# Fitting a nanobody to a phage antirepressor domain

A helix-borne phenylalanine, flanked by leucines, stands out on this largely hydrophobic site of helices, strands and loops. The target is a phage antirepressor N-terminal domain-containing protein from Escherichia coli, and the binder is a nanobody.

Target sequence: MNSIAILEAVNTSYVPFNGQQIITAMAAGVAYVAMKPIVENLGMSWSTQQTKLMKQISKFNCVHMNMVAADGKLRKLLCLPLEKLSGWLFSINPEKVRA

Starting nanobody: QVQLVETGGGLVQPGGSLKLSCAASGSISSFFLTGWYRQAPGKQRELVATMFFGGITFSEDSVKGRFTISRDNAKNTVYLQMNSLKPEDTAVYYCNAIRLGKGVDHYWGQGTQVTVSS

Co-folded model of the target and the binder:
């Protein structure tokens, strides 16, 4: 099943890390993290990793999160629950992230 | 390299409490994720709790309301407060940290034994 859930954020936070804003959101009592800033922080291609994640939706419980950004604009972001983030990071081959 | 050392394990009666400490040899403020895992005899290692560097936490369902992950950046230490302990909590507890830099760096402690028994 390749369909991805679309959730509406209740709370959104922007947390600076390594010169980038990491975005977190809550939905239905679960904390989620937007993946694009993390992938870019690692120096990896977002288009490549987005394609991979869309093939692994059920493994990582990926969702599209609708949220209002700090500028007041609506964003749709590919997110993982915090519970799955460490598992995704364990799956990364370290050599793919070297600059 | 960062080294992690767990302390605070021991033997405790059901209903008791323990506070585990994970001392890091470097600044913990740079860790992207920190967490506690446990492994009971004959079982696979499982996530117990994790903390995002911004302070948001996750705890697995079986420990929600009983275990709390926290940190003290000044002491370079991550904690697991374990309350209302049950025999099923008996395991070796491992501290884990993840740093993002040029790659993903994973650090593990050697573990501390927690035994919950009469």
């Amino acid at each position: 099943m390749n369909s991805i859930a679309i959730l509406e954020a209740v709370n959104t936070s922007y947390v600076p890390f390594n010169g980038q804003q990491i975005i977190t959101a809550m939905a239905a009592g679960v904390a989620y993290v937007a993946m694009k800033p993390i992938v870019e922080n690692l120096g990896m291609s977002w288009s490549t990793q987005q394609t991979k994640l869309m093939k692994q939706i059920s493994k990582f419980n990926c969702v599209h999160m609708n949220m209002v950004a700090a500028d007041g604009k609506l964003r749709k972001l590919l997110c993982l629950p915090l519970e799955k983030l460490s598992g995704w990071l364990f799956s990364i081959n370290p050599e793919k992230v070297r600059a | 390299q960062v080294q992690l050392v767990e302390t605070g394990g021991g033997l405790v009666q059901p209903g008791g409490s323990l506070k585990l400490s994970c001392a890091a040899s470097g600044s913990i403020s740079s860790f992207f994720l920190t967490g506690w895992y446990r492994q009971a005899p004959g079982k696979q290692r499982e996530l117990v709790a994790t903390m995002f560097f911004g302070g948001i936490t996750f705890s697995e369902d079986s420990v929600k309301g009983r275990f709390t992950i926290s940190r003290d950046n000044a002491k370079n230490t991550v904690y697991l407060q374990m309350n209302s302990l049950k025999p099923e909590d008996t395991a070796v507890y491992y501290c884990n940290a993840i740093r993002l830099g040029k790659g993903v760096d994973h650090y593990w402690g050697q573990g501390t034994q927690v035994t919950v028994s009469s």

Nothing here is measured; every structure and outcome is a computed prediction. Numbering is sequential along each chain, not by antibody convention. Each candidate mutates the incumbent, the best design so far. Mutations are always in the binder, and contacts name the binder's residue before the target's.

## 1. Phe32His + Leu33Tyr

In CDR1, Phe32 lies against target Phe17, Ile38, Leu85 and Leu89, and Leu33 against Leu85 and Ser86. True or false: these mutations change predicted binding very little.

Result: False; predicted binding deteriorates sharply. The binder shifts, with His32 meeting Phe17 and Leu42, and Tyr33 meeting Ser86 and Leu89. Polar histidine probably suits this greasy hollow poorly, though either mutation could be responsible.

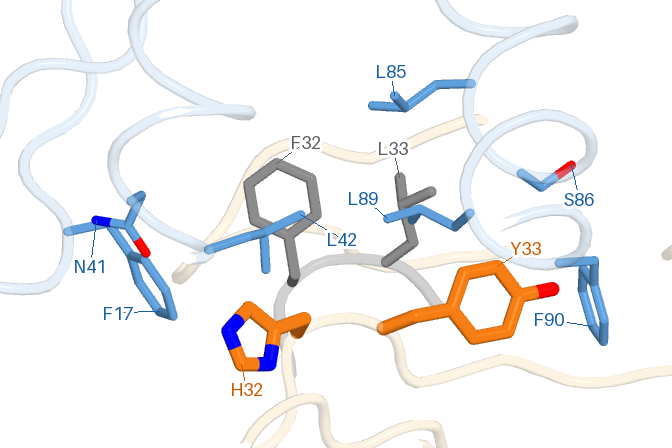
Phe32His + Leu33Tyr, with old side chains gray, new ones orange, and target residues including Phe17, Leu85 and Leu89 blue. Only one of the repeated predictions is pictured each time, with dashes for its possible hydrogen bonds; a bond that most other predictions lack is treated as absent in the text.

## 2. Lys102Arg

Lys102 in CDR3 only grazes target Val97 and Arg98. What happens to binding with arginine here?

Result: Nothing really; the prediction is roughly unchanged, and the incumbent stays. Arg102 brushes the same residues and Leu42, keeping the charge at an apparently peripheral position.

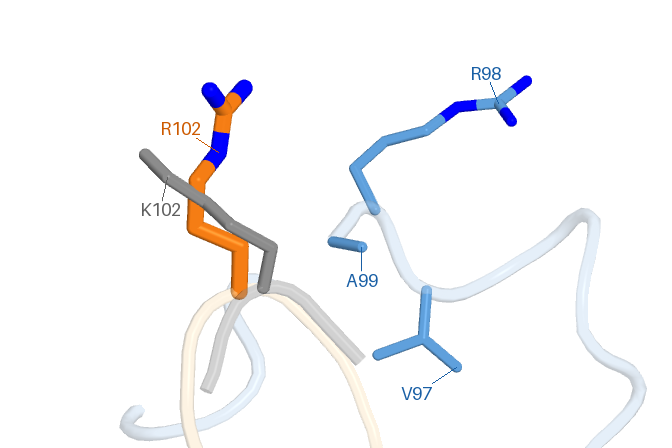
Lys102Arg near target Val97, Arg98 and Ala99.

## 3. Leu33Asn + Ile56Leu + Lys102Met

Leu33 contacts target Leu85 and Ser86, CDR2's Ile56 contacts Thr24 and Leu82, and Lys102 skims Val97 and Arg98. Do these mutations compromise recognition?

Result: Yes, modelled recognition suffers. Asn33 hydrogen-bonds to Ser86, but framework Tyr37 loses its own bond there. Leu56 keeps only Leu82, and Met102 makes no lasting contact. Reduced hydrophobic packing may explain the combined loss.

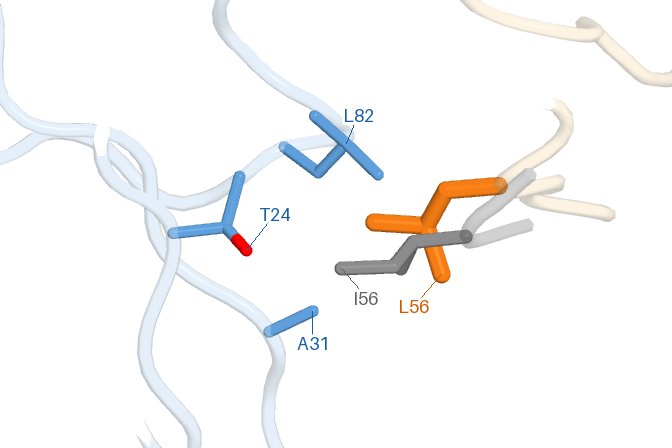
Ile56Leu near target Thr24, Ala31 and Leu82.

## 4. His106Leu

His106 in CDR3 rests on target Leu89 and Phe90 and hydrogen-bonds to the Leu89 backbone. Does leucine leave binding better or worse?

Result: Better, by prediction, and this becomes the incumbent. Leu106 gives up Leu89 but keeps Phe90, and binder Asn96 and Ile98 now reach that ring too. More hydrophobic surroundings for Phe90 plausibly outweigh the lost bond.

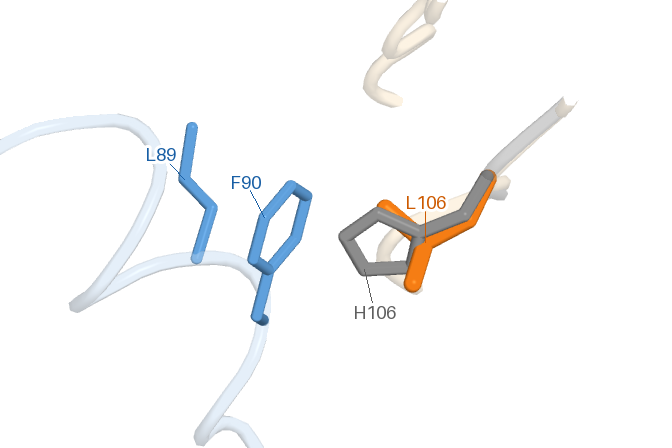
His106Leu beside target Leu89 and Phe90.

## 5. Phe58Met

Phe58 in CDR2 covers target Leu82 and Glu83. What consequence does methionine have for binding?

Result: Predicted binding becomes much weaker. Met58 touches both residues, yet binder Thr50 loses Leu82, and Phe52 loses Ile22 and Thr24. A broad, rigid ring may seat this region as a flexible chain cannot.

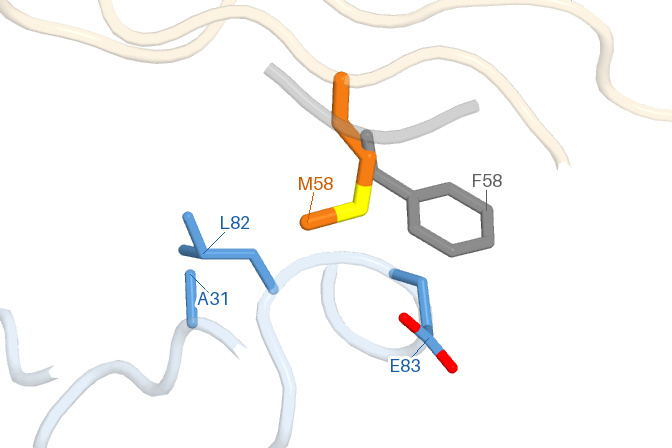
Phe58Met beside target Leu82 and Glu83.

## 6. Phe52Asp + Phe53Ile + Val104Ile

In CDR2, Phe52 contacts target Val15, Ile22, Thr24 and Leu82, and Phe53 contacts Val15 and Phe17. CDR3's Val104 meets Leu42, Leu89 and Ile92. True or false: these mutations barely change predicted binding.

Result: False; predicted binding deteriorates. The binder repositions: Asp52 retains only Leu82, Ile53 hardly reaches Val15, and Ile104 moves to Phe17, Ile38 and Asn41. Placing a charge against leucine is one possible cost among several.

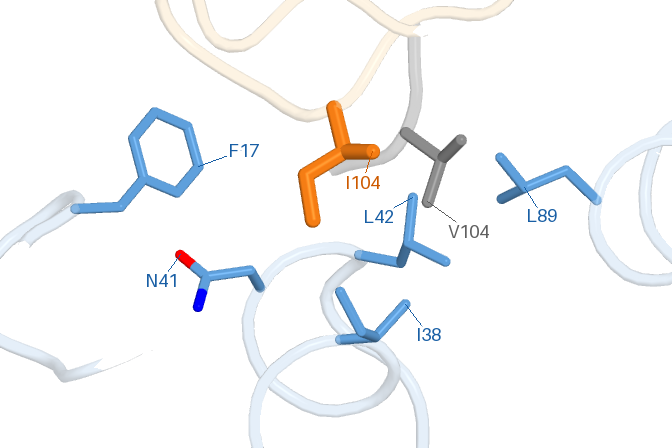
Val104Ile near target Phe17, Ile38 and Leu42, with the old binder laid onto the new pose.

## 7. Gly54Ala + Val104Pro

Gly54 in CDR2 grazes target Val15, while Val104 sits against Leu42, Leu89 and Ile92. What happens if we go with alanine and proline?

Result: Binding is predicted to get much weaker. Ala54 settles on Val15, and Pro104 keeps valine's partners and adds a backbone hydrogen bond to Asn93. Elsewhere, however, Phe32 loses Leu89, and Thr50 and Phe58 lose Leu82. The local gains apparently cannot compensate.

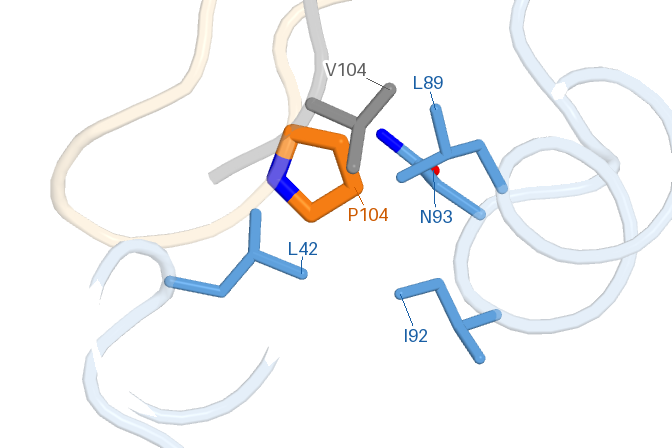
Val104Pro among target Leu42, Leu89, Ile92 and Asn93.

## 8. Phe58Lys

Phe58 lies over target Leu82 and the acidic Glu83. Does lysine compromise recognition?

Result: Yes, severely, in the prediction. Lys58 only skims Glu83 and leaves Leu82, as does Thr50. An opposite charge seems a poor substitute for the ring's hydrophobic face.

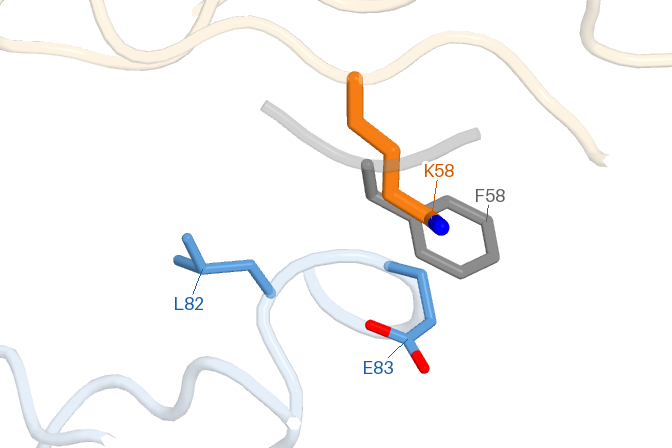
Phe58Lys near target Leu82 and Glu83.

## 9. Val104Pro

Val104 contacts target Leu42, Leu89 and Ile92. Does proline on its own leave binding better or worse?

Result: Far worse, as modelled. Pro104 keeps those partners and adds Asn93, but candidate 7's losses at Leu89 and Leu82 recur, so they do not require Ala54. In this incumbent, proline's constrained backbone may disturb how the other loops sit.

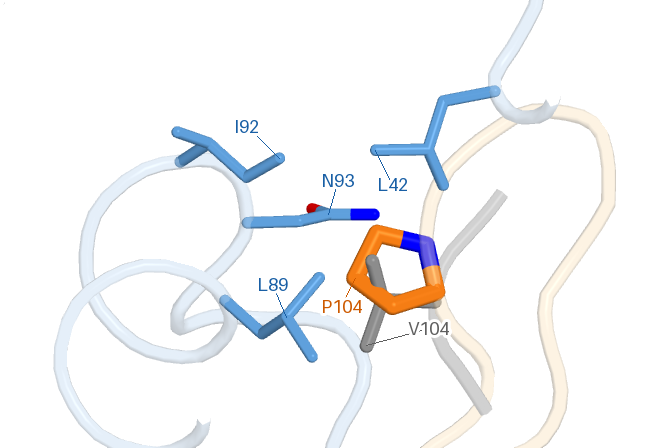
Val104Pro with target Leu42, Leu89, Ile92 and Asn93.

## 10. Phe32Leu + Phe58His + Asp105Arg

Phe32 contacts target Phe17, Ile38, Leu85 and Leu89, Phe58 covers Leu82 and Glu83, and CDR3's Asp105 has no stable partner. What consequence do these mutations have?

Result: Computed binding becomes much weaker. Leu32 misses both leucines, His58 hydrogen-bonds to Glu83 but leaves Leu82, and Arg105 stays unengaged. Binder Glu60 also approaches the like-charged Glu83. Lost hydrophobic packing probably contributes, though no mutation is isolated.

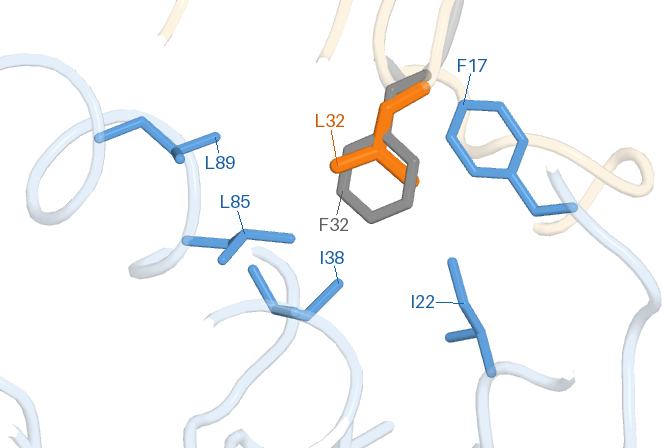
Phe32Leu near target Phe17, Ile38, Leu85 and Leu89.

## 11. Phe52Leu + Gly54Ala + Leu106Tyr

Phe52 touches target Val15, Ile22, Thr24 and Leu82, Gly54 brushes Val15, and Leu106 rests on Phe90. True or false: these mutations change predicted binding very little.

Result: False; predicted binding improves, and all three carry forward. Leu52 keeps only Leu82, Ala54 lies against Val15, and Phe32 gains Ile22. Tyr106 spreads over Leu89, Phe90, Asn93 and Lys96 and hydrogen-bonds to the Leu89 backbone. Tyrosine may combine hydrophobic cover with polar bonding, but the credit belongs to the set.

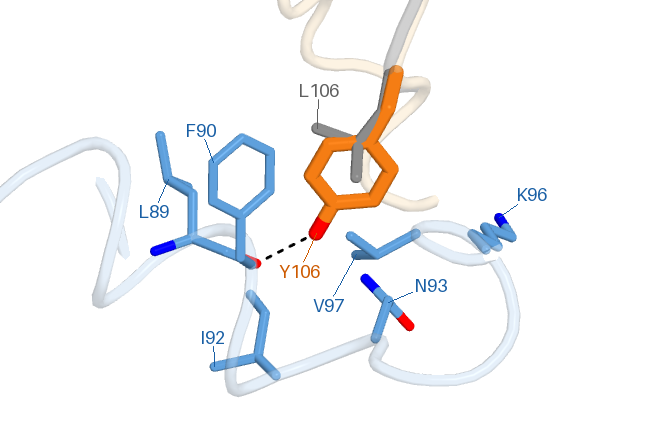
Leu106Tyr against target Leu89, Phe90, Asn93 and Lys96.

## 12. Val104Pro + Asp105Glu

Val104 now contacts target Leu42 and Ile92, and Asp105 forms a salt bridge with Lys96. What happens to binding with proline and glutamate?

Result: It is predicted to improve, making this the incumbent. Pro104 keeps valine's contacts, while Glu105 loses the bridge. Leu100 gains Asn41, and Tyr106 adds a hydrogen bond to the Asn93 backbone. Proline's different showing from candidate 9 may reflect Glu105 or the mutations inherited from candidate 11.

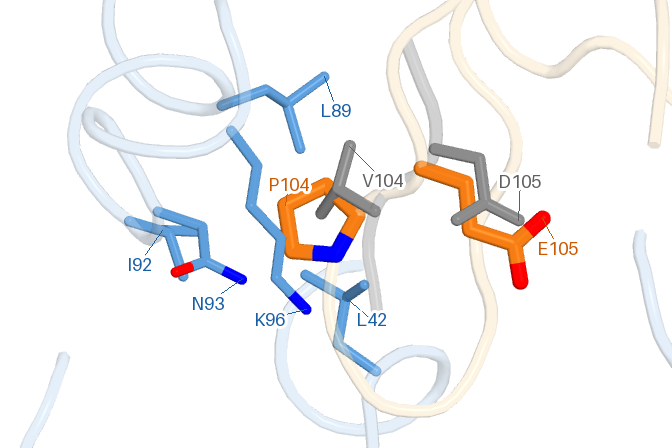
Val104Pro + Asp105Glu near target Leu42, Ile92, Asn93 and Lys96.

## 13. Phe58Arg + Gly101Ile + Pro104Asn

Phe58 covers target Leu82 and Glu83. In CDR3, Gly101 skims Asn41 and Leu42, and Pro104 meets Leu42 and Ile92. Do these mutations compromise recognition?

Result: Yes, modelled recognition falls steeply. Arg58 keeps both partners and forms a salt bridge with Glu83, but Ile101 and Asn104 make only glancing contacts, and Tyr106 loses its Asn93 bond. Removing the ring and loosening CDR3 could both contribute.

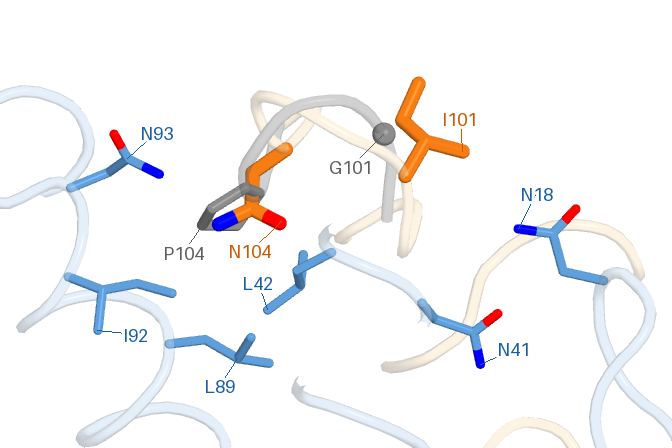
Gly101Ile + Pro104Asn near target Asn41, Leu42 and Ile92.

## 14. Ile56Thr + Gly101Arg

Ile56 contacts target Thr24 and Leu82, while Gly101 brushes Asn41 and Leu42. Does this pair leave binding better or worse?

Result: Neither; predicted binding looks about equal, and the incumbent stays. Thr56 keeps Leu82 but not Thr24, Arg101 remains marginal, and Phe53 gains Pro16. Both positions seem to have some latitude.

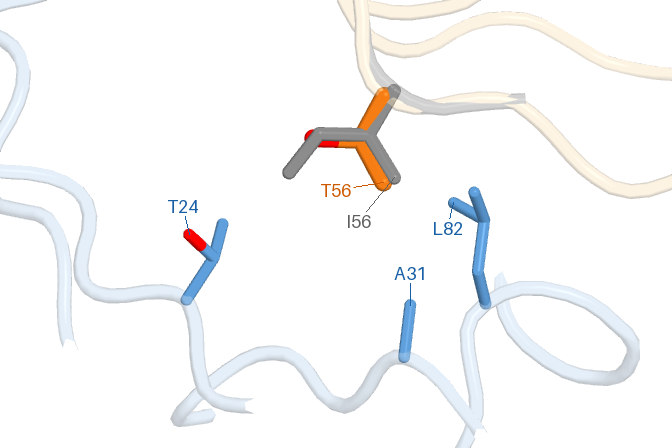
Ile56Thr near target Thr24, Ala31 and Leu82.

## 15. Phe32Trp

Phe32 nestles among target Phe17, Ile22, Ile38, Leu85 and Leu89. What consequence does tryptophan have?

Result: Binding is predicted to become much weaker. Trp32 meets Phe17, Ile38 and Asn41, leaving Ile22 and both leucines, and Leu100 loses its backbone hydrogen bond to Asn18. The hollow probably fits phenylalanine too closely to accept a larger ring.

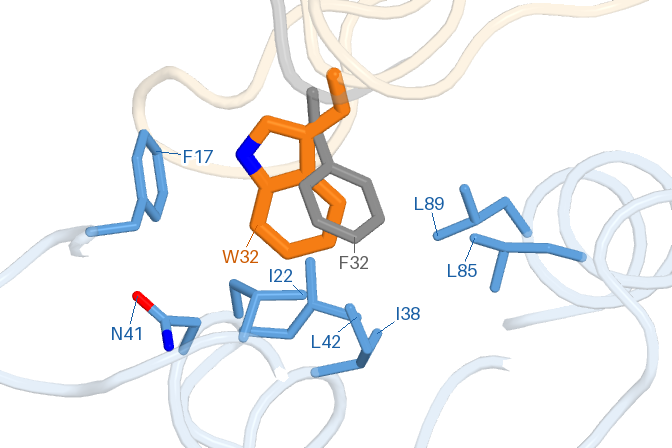
Phe32Trp among target Phe17, Ile38, Leu85 and Leu89.

## 16. Phe31Glu + Leu52Ile + Leu100Phe

CDR1's Phe31 grazes target Phe17, and Leu52 touches Leu82. CDR3's Leu100 contacts Phe17, Asn41 and Leu42, with a backbone hydrogen bond to Asn18. True or false: these mutations barely change predicted binding.

Result: False; predicted binding deteriorates greatly. Glu31 stays peripheral and Ile52 keeps Leu82. Phe100 gains Ile38 but loses the Asn18 bond, while Phe32 loses Phe17, Ile22 and Ile38. The added ring may crowd Phe32 out, though it is not tested alone.

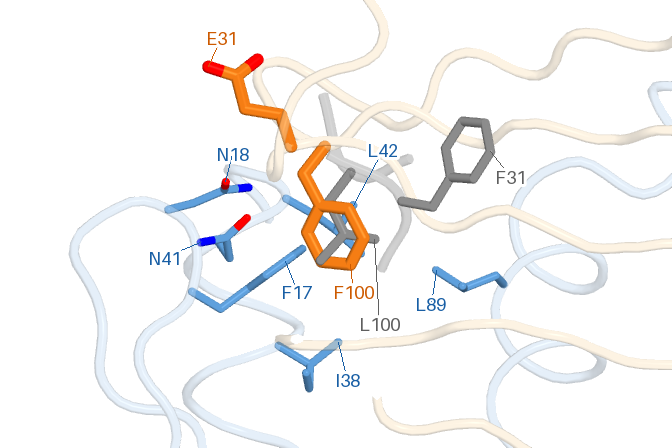
Phe31Glu + Leu100Phe near target Phe17, Asn18, Ile38 and Leu42.

## What this target wants from a binder

The best design is candidate 12, carrying Phe52Leu + Gly54Ala + Val104Pro + Asp105Glu + His106Tyr. Its interface is confidently modelled, and its predicted binding is far better than the start's.

Final nanobody: QVQLVETGGGLVQPGGSLKLSCAASGSISSFFLTGWYRQAPGKQRELVATMLFAGITFSEDSVKGRFTISRDNAKNTVYLQMNSLKPEDTAVYYCNAIRLGKGPEYYWGQGTQVTVSS

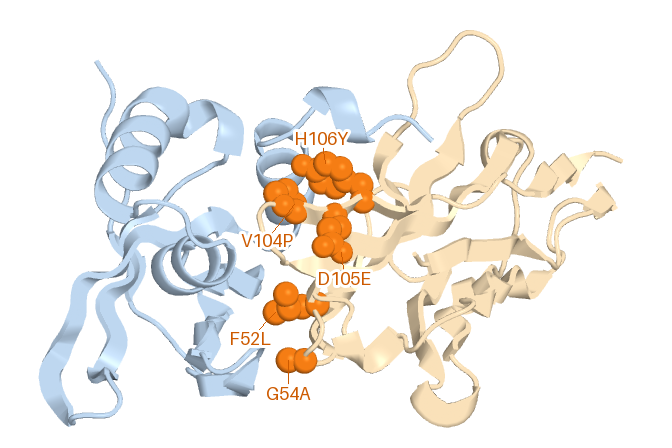
The final complex, target pale blue and binder pale orange, with side chains that differ from the start as orange spheres.

The predictions favor phenylalanine at two binder positions: 32, in the hollow between target Phe17 and Leu89, and 58, over Leu82. Every candidate replacing either fares much worse. Around them, Leu33 covers target Leu85, Phe53 and Ala54 cover Val15, and Leu100 lies against Phe17 and Leu42.

Over target Phe90, they favor a more hydrophobic residue than histidine at binder position 106: leucine helps alone, and tyrosine, in combination, also bonds to the target's backbone. Position 104 suits a compact nonpolar residue, with proline favored only alongside the other final mutations. Positions 56, 101 and 102 appear more forgiving.

The predictions argue against extra bulk in or beside Phe32's hollow, and against trading Phe58's ring for a flexible chain or for polar pairing with target Glu83.